# Editing a helical minibinder against an ArsR family regulator

A phenylalanine sat amid the aliphatic side chains of the site, an aromatic ring on a largely helical, hydrophobic surface. It belonged to the target, a DNA-binding transcriptional regulator of the ArsR family from the Rhizobium/Agrobacterium group.

Target sequence: MNMLVRDMVPQQSTPMDEVDLEQIAMLFSTLANSARLAIFCRIIEREWSVNDLADEVGLRQSALSQHLRKLRDAKVVKTRRERQIVYYRCADATVLRLLSQVGLIGSEQLITELPSI

Starting binder, 71 residues: SIRLELIVDMLKFFAENLEEFARAGKSEGSRRAFYKRLEREVSERWKNASSEDSTLYYRLFRRLFKLLFKN

Predicted complex (target, then binder):
């Protein structure tokens, strides 16, 4: 038995089915953008109004709106309205794990400051 | 920052290859070939990177691979 080959390939992990892989690929594609990562690092921790989020990440509101539309379409964010203000938040568990794994949040951070544009 | 760009590049790379892998079907041999292909492509993308950046790239690769296969 060749233990080295089996150590390189995670044969003991629970394999994902084809549907899960396609969903994960879509999520990676959705998050594979500097602006969207910066947005996610903020809205994963609390909700943000659109105006405050744009200022925080350094985007014009029109650019932020285009990114937020992509996040809504991917169904990874939630909105809440209060009077004329829309707030965005993310509580998706897979997004949380992905951000942690790439070192943007959590105990194994690879950067010391939240990203900005 | 350069580190954020590394993360974005790795996520793009995984997204593209996962879509192809999902369509090609899954077997023990194809999983191993997929992993080796990803590793080669990552090395090529950052072959002129510093030793520190190359190490970060490899760590990101392994962490994302673990996410896909270990949950």
């Amino acid at each position: 038995m060749n233990m080295l080959v089996r150590d390189m390939v995670p044969q003991q992990s629970t394999p994902m089915d084809e549907v899960d892989l396609e969903q994960i690929a879509m999520l990676f594609s959705t998050l594979a953008n500097s602006a969207r990562l910066a947005i996610f690092c903020r809205i994963i921790e609390r909700e943000w109004s659109v105006n405050d989020l744009a200022d925080e990440v350094g985007l014009r509101q029109s650019a932020l709106s285009q990114h937020l539309r992509k996040l809504r379409d991917a169904k990874v964010v939630k909105t809440r309205r209060e009077r004329q203000i829309v707030y965005y938040r993310c509580a998706d568990a897979t997004v949380l794990r992905l951000l942690s794994q790439v070192g943007l949040i959590g105990s194994e951070q690879l950067i010391t400051e939240l990203p900005s544009i | 920052s350069i580190r954020l760009e590394l993360i974005v590049d790795m996520l793009k790379f995984f997204a593209e290859n996962l879509e192809e892998f999902a369509r090609a079907g899954k077997s023990e041999g194809s999983r191993r070939a997929f992993y080796k292909r990803l590793e080669r492509e990552v090395s090529e993308r950052w072959k002129n990177a510093s030793s520190e950046d190359s190490t970060l790239y490899y760590r990101l690769f392994r962490r994302l691979f673990k996410l896909l296969f270990k949950n």

All structures were modelled, and every verdict on binding was a prediction from those models, never a measurement. The binder laid helix 1 across that ring, the target's Phe28, and helix 3 against the target's Leu98, Gln101 and Val102. Each step edited the incumbent, the best design so far, and was compared with it.

## Step 1: I7M, R63F, L68I

Binder Ile7 lay against target Leu37 and Leu104, Arg63 touched target Gln101 and paired with Glu108, and Leu68 grazed target Ile24 and Phe28. Predicted affinity fell, and the starting design stayed. All three replacements found extra packing, but the salt bridge went, and in the shifted pose binder Leu67 left target Leu98. Those losses may have outweighed the gains.

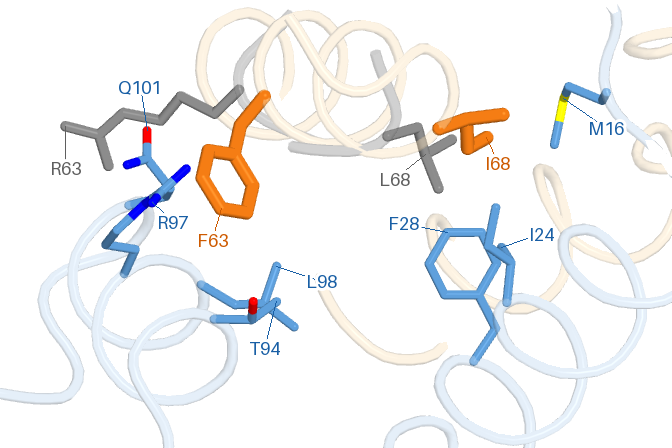
R63F and L68I near target Ile24, Phe28, Arg97, Leu98 and Gln101, with old side chains gray, new ones orange and target residues blue. Only one of the repeated predictions is pictured each time, with dashes for its possible hydrogen bonds; the text goes by what most predictions agree on, which may be fewer bonds.

## Step 2: V8W, Y35F, F65Y

Binder Val8 rested on target Ala32 and Asn33; Tyr35 and Phe65 had no steady partners on the target. With these edits, recognition was expected to deteriorate sharply. No reliable pose emerged. Tryptophan may have been too bulky there, though the other edits could have disturbed the fold.

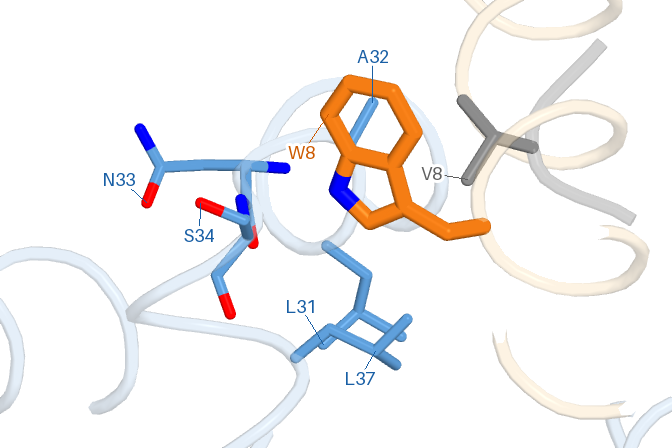
V8W beside target Ala32, Asn33 and Ser34.

## Step 3: R23F, L64V

Binder Arg23 was off the interface, while Leu64 bridged target Phe28 and Val102. The edited interface was predicted to be much less stable. Val64 kept both partners in a shifted pose and Phe23 found none, so the contacts explained little. A shorter, β-branched residue may have filled the space poorly.

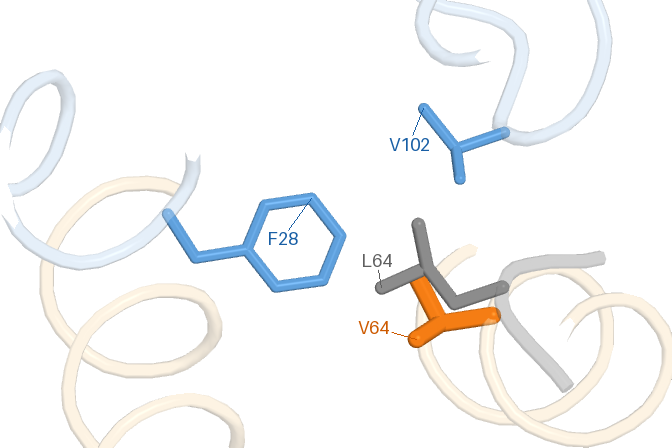
L64V with target Phe28 and Val102.

## Step 4: V8N, R31Y, L60V

Binder Val8 touched target Ala32 and Asn33, Leu60 touched target Val102, and Arg31 had no steady contact. My read of the model was a probable loss in affinity. Asn8 added a hydrogen bond to the target's Asn33 backbone and Val60 kept its partner, but the pose moved. Perhaps the bond did not repay the lost hydrophobic surface.

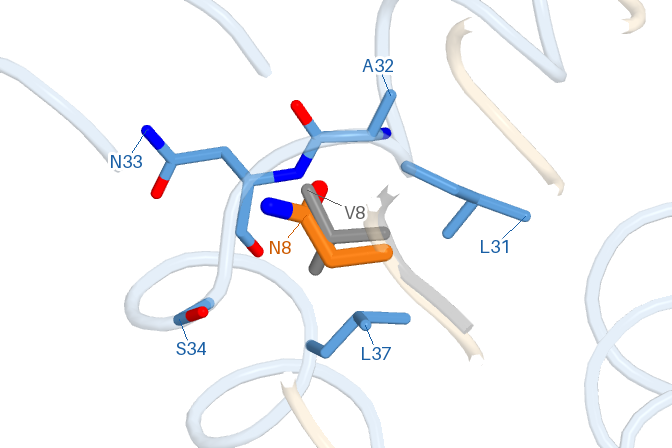
V8N near target Ala32 and Asn33.

## Step 5: V8E, R63V

These edits replaced binder Val8, on target Ala32 and Asn33, and Arg63, on target Gln101 and Glu108. They hardly moved predicted binding, and the incumbent stayed. Glu8 left Ala32 but hydrogen-bonded to the side chain and backbone of target Ser34, while Val63 kept only Gln101. The new bonds may have offset the missing salt bridge, or the bridge was worth little.

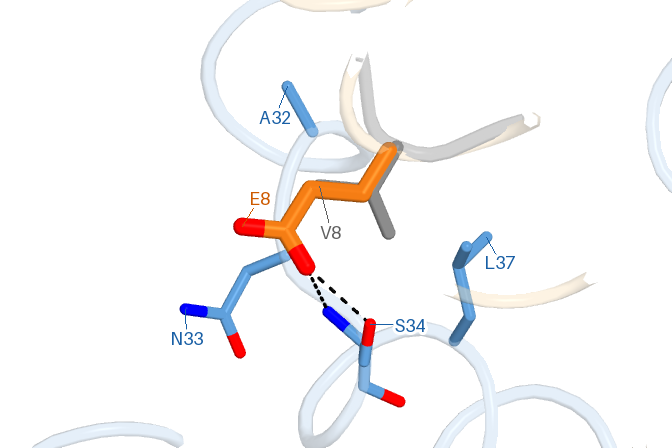
V8E near target Asn33 and Ser34.

## Step 6: I7F, K12W, E28Y

Binder Ile7 met target Leu37 and Leu104, Lys12 brushed target Ala32, and Glu28 sat in a loop off the interface. Modelled affinity dropped steeply. Yet Phe7 additionally reached target Ile111, and Trp12 settled on Ala32. The pose shifted, possibly to accommodate the larger rings.

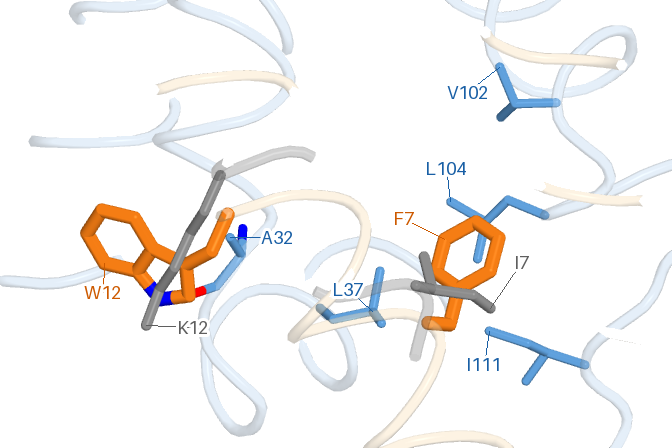
I7F and K12W with target Ala32, Leu37, Leu104 and Ile111.

## Step 7: R63L, L67Y, N71H

Binder Arg63 engaged target Gln101 and Glu108, Leu67 touched target Leu98, and the terminal Asn71 made no steady contact. Recognition was predicted to suffer badly. In a shifted pose, Leu63 traded its polar partners for target Val102 and Tyr67 stayed on Leu98. Losing the salt bridge seemed an insufficient explanation, since step 5 had tolerated that.

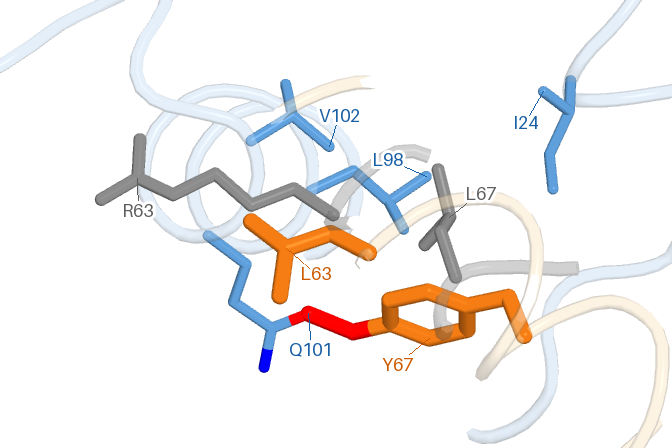
L67Y and R63L near target Leu98, Gln101 and Val102, with the old binder laid onto the new pose.

## Step 8: I7Y, E28S

Binder Ile7 lay on target Leu37 and Leu104, and Glu28 was away from the target. The modelled interface was about as stable as before, so neither edit was kept. Tyr7 held only Leu104. A ring was evidently tolerable here, which weakened the case against Phe7 in step 6.

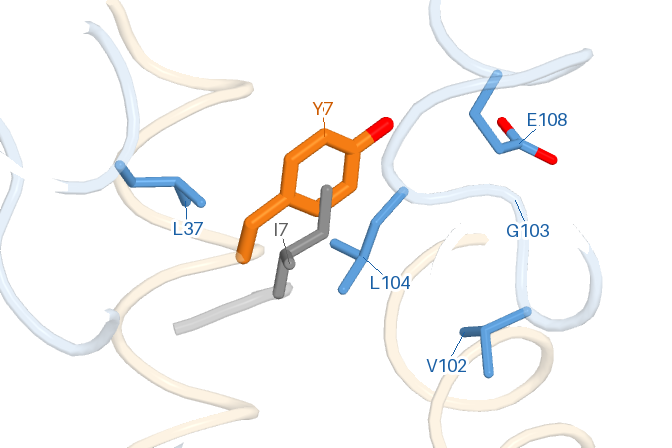
I7Y near target Leu37 and Leu104.

## Step 9: L11F, L67Y, K70G

Binder Leu11 sat on target Phe28, Leu31 and Ala32, Leu67 touched target Leu98, and Lys70 had no steady partner. The prediction read as a gain in affinity, and this became the incumbent. As the pose adjusted, Phe11 kept its partners and added target Leu37 and Val102, while Tyr67 spread over target Arg97, Leu98 and Gln101. The rings plausibly filled space that leucine had left empty, though neither was tested alone and Tyr67 had also appeared in step 7.

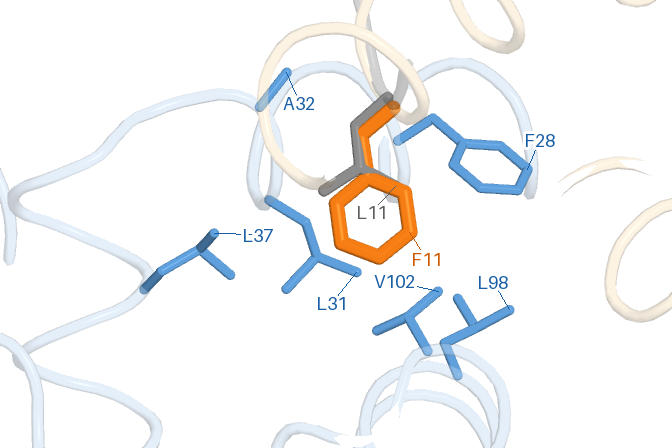
L11F among target Phe28, Leu31, Ala32, Leu37 and Val102.

## Step 10: V8A, Y67F

Binder Val8 contacted target Ala32 and Asn33, and Tyr67 covered target Arg97, Leu98 and Gln101. Trimming both left computed binding essentially unmoved, and the incumbent stood. Both replacements kept the same partners, suggesting that the valine's methyls and the tyrosine's hydroxyl were dispensable in this background.

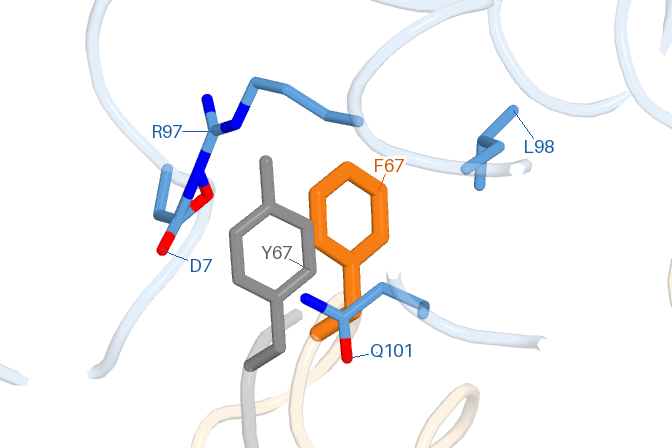
Y67F against target Arg97, Leu98 and Gln101.

## Step 11: R3K, K12L, L38V

Binder Arg3 touched target Ile111 and hydrogen-bonded to the Leu110 backbone, Lys12 lay on target Ala32, and Leu38 was off the interface. Predicted affinity rose, and all three edits were carried forward. Lys3 had no steady contact, Leu12 stayed on Ala32, and binder Ile7 regained target Leu37. Leucine may have suited the small apolar alanine better than lysine, but the contacts did not settle the cause.

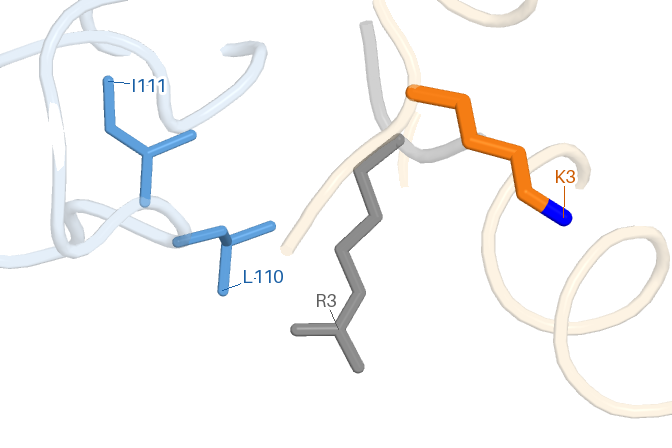
R3K near target Leu110 and Ile111.

## Step 12: I7V, F14L, Y67H

Binder Ile7 touched target Leu37, Val102 and Leu104, Phe14 met target Phe28, and Tyr67 lay on target Arg97, Leu98 and Gln101. Recognition was expected to deteriorate. Val7 lost Leu104, His67 lost Leu98 while reaching target Pro15, and Leu14 stayed on Phe28. Shrinking three side chains probably thinned the hydrophobic packing.

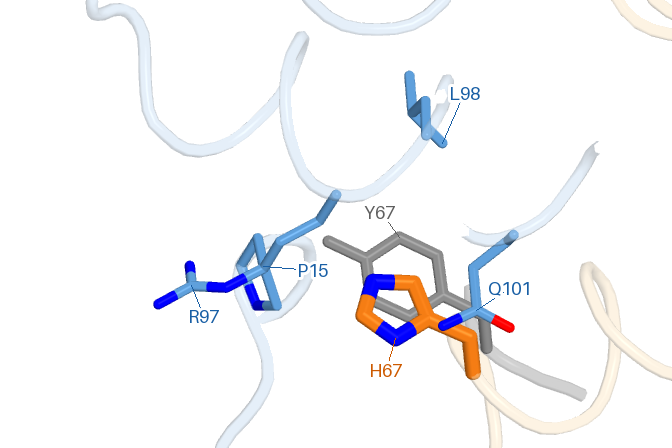
Y67H near target Pro15, Arg97, Leu98 and Gln101.

## Step 13: A49L, R63N

Binder Ala49 sat in a loop clear of the target; Arg63 paired with target Glu108 and both touched Gln101 and hydrogen-bonded to its backbone. The interface was predicted to be more stable, making this the incumbent. Asn63 only grazed Gln101 and Leu49 found no partner, although binder Lys3 and Ala15 picked up target Ile111 and Ser29, respectively. The salt bridge was evidently expendable, but the source of the gain was unclear.

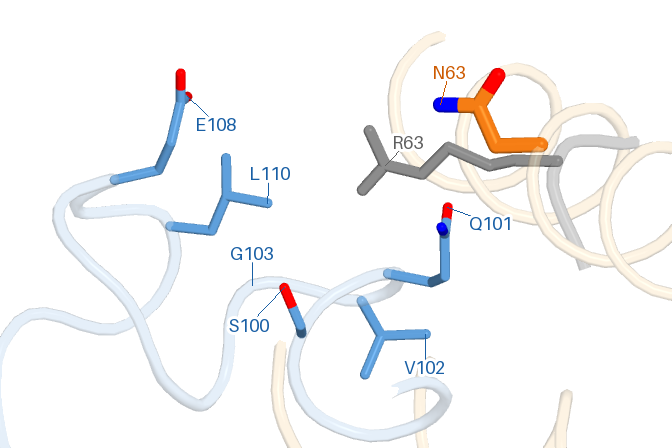
R63N near target Gln101 and Glu108.

## Step 14: F14H, K26G, K66R

Binder Phe14 lay against target Phe28, while Lys26 and Lys66 had no steady contacts. I read the prediction as a large loss in affinity. His14 still met Phe28, in a shifted pose. A polar imidazole may have suited that ring poorly, and glycine may have loosened helix 1.

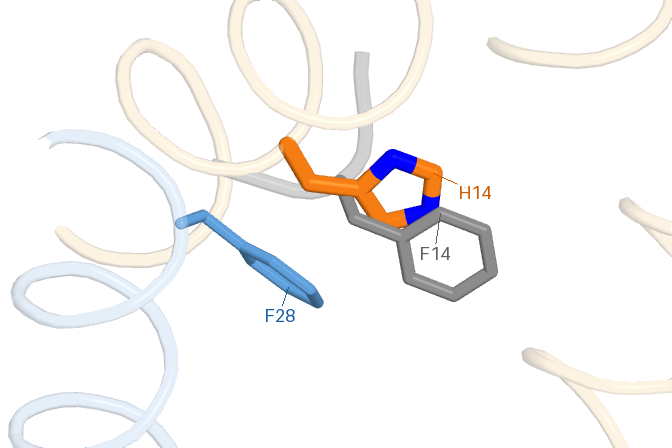
F14H against target Phe28.

## Step 15: V8A, F14H, R31I

Binder Val8 touched target Ala32 and Asn33, Phe14 touched target Phe28, and Arg31 was off the interface. The edits severely impaired modelled binding. Ala8 and His14 kept their partners, Ile31 grazed target Gln12, and binder Leu18 left target Leu21. With V8A tolerated in step 10, suspicion fell on the histidine.

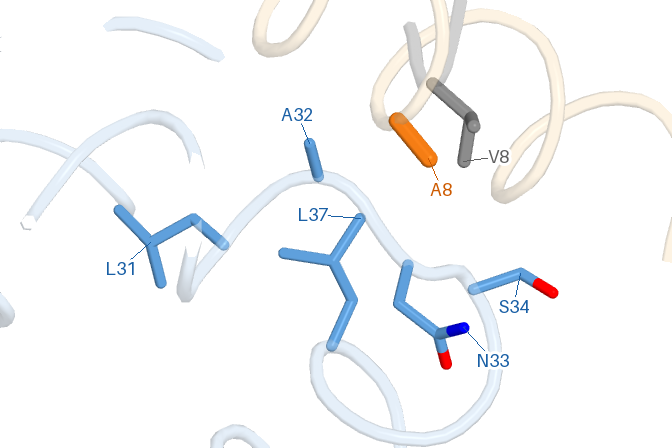
V8A near target Ala32 and Asn33.

## Step 16: F21L, S51P, Y67F

Binder Phe21 and Ser51 had no steady target contacts, and Tyr67 covered target Leu4, Arg97, Leu98 and Gln101. Computed affinity decreased. Phe67 exchanged Leu4 for target Thr94, and Leu21 reached target Met16 and Leu21, while binder Leu18 lost target Leu21 and Ile24. Y67F had been tolerated earlier, so the rearrangement around helix 1, or the proline, seemed likelier causes.

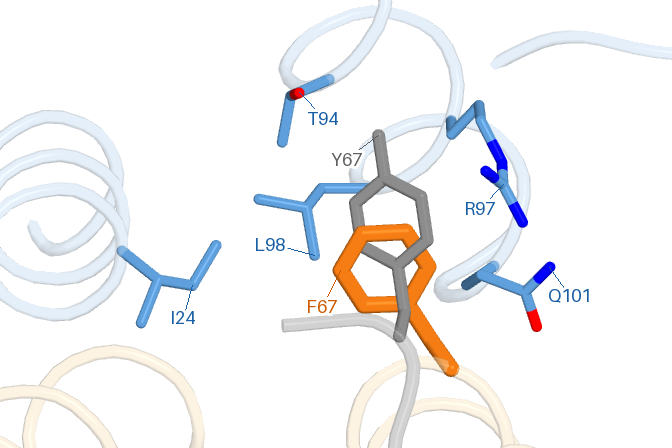
Y67F near target Thr94, Arg97, Leu98 and Gln101, with the old binder laid onto the new pose.

## Step 17: V8A, F65T

Binder Val8 rested on target Ala32 and Asn33, and Phe65 had no steady contact with the target. Recognition was predicted to worsen greatly. Ala8 kept its partners, while binder Leu64 left target Gln101. Given step 10, F65T was the likelier cause, perhaps because the ring supported the binder's own fold.

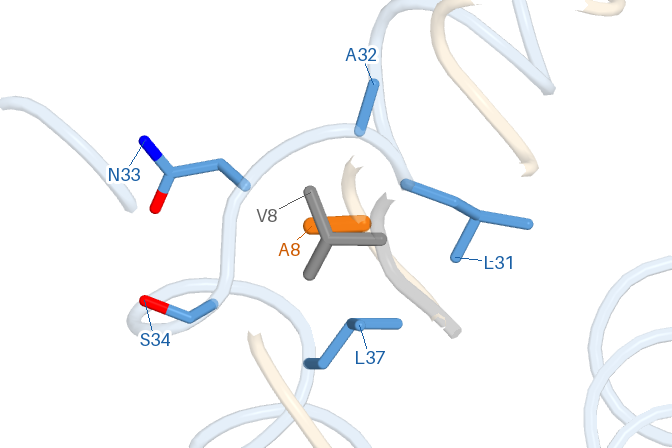
V8A beside target Ala32, Asn33 and Ser34.

## Step 18: V8A, F14H, K26G

Binder Val8 met target Ala32 and Asn33, Phe14 met target Phe28, and Lys26 had no steady partner. The modelled interface was far less stable. The edited positions kept their contacts, but the pose shifted and binder Leu18 again left target Leu21. Every variant carrying His14 had fared badly, although none isolated it.

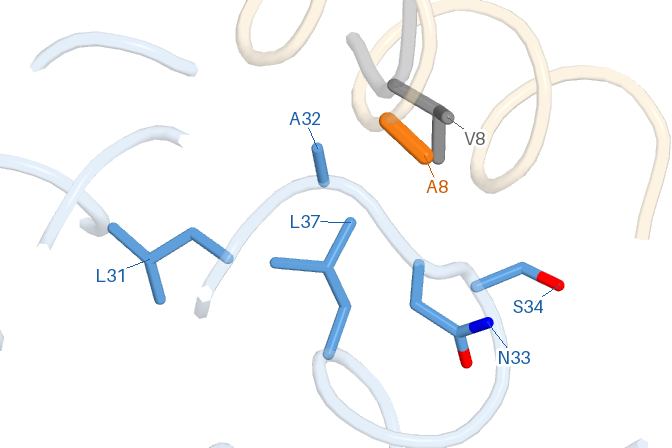
V8A with target Leu31, Ala32 and Asn33.

## Step 19: L4F, Y67D, F69L

Binder Leu4 touched target Leu37 and Pro115, Tyr67 covered target Leu4, Arg97, Leu98 and Gln101, and Phe69 grazed target Leu21. My read of the model was a heavy loss in affinity. Phe4 gained neighbours and Leu69 had none; Asp67 formed a salt bridge with Arg97 but abandoned both target leucines. The charge pair probably could not replace the ring's packing.

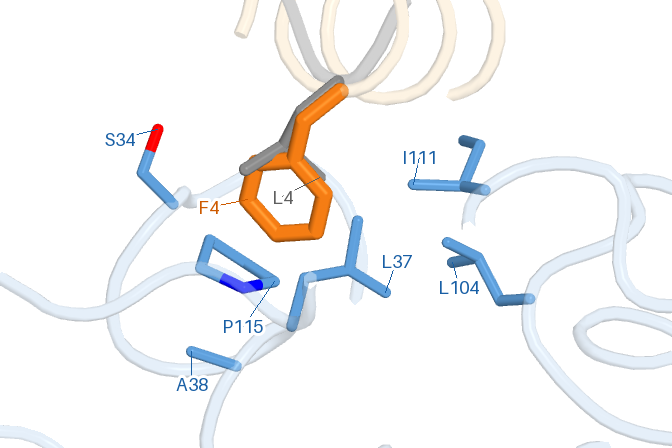
L4F among target Ser34, Leu37, Ala38, Leu104 and Pro115.

## The resulting design

The best design came from step 13 and carried R3K, L11F, K12L, L38V, A49L, R63N, L67Y and K70G. It was predicted to bind far better than the start, with a confidently modelled interface.

Final binder: SIKLELIVDMFLFFAENLEEFARAGKSEGSRRAFYKRVEREVSERWKNLSSEDSTLYYRLFRNLFKYLFGN

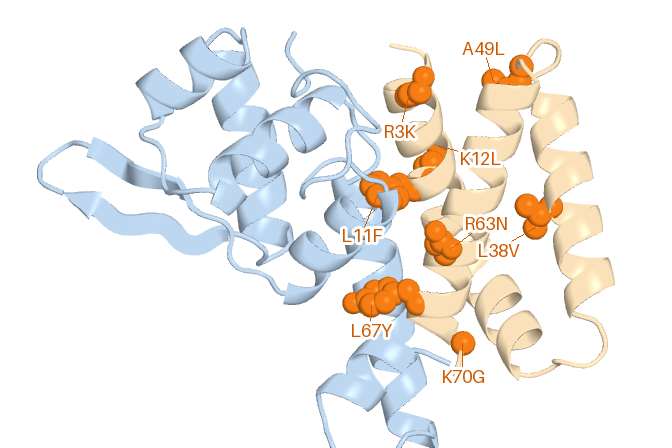
The whole final complex, with the target pale blue, the binder pale orange and side chains that differ from the start as orange spheres.

## What the target wanted

The predictions favored a continuous hydrophobic surface around target Phe28 and Val102. On binder helix 1, that meant Phe11 reaching between them, Phe14 against the target's ring, and Leu18 along target Leu21, Ile24 and Ala25. Leu4 and Ile7 covered the patch around target Leu37 and Leu104, with Val8 and Leu12 at target Ala32. On helix 3, leucines at binder positions 60, 64 and 68 completed the surface, and position 67 did best with tyrosine or phenylalanine across target Arg97, Leu98 and Gln101. Position 63 needed no salt bridge, and position 8 tolerated alanine or glutamate.

Because edits came in groups, the cautions were inferences. The predictions disfavored designs with histidine at binder position 14, histidine or aspartate at 67, tryptophan at 8 or 12, valine at 60 or 64, or a replacement for Phe65, even though that residue made no steady contact with the target.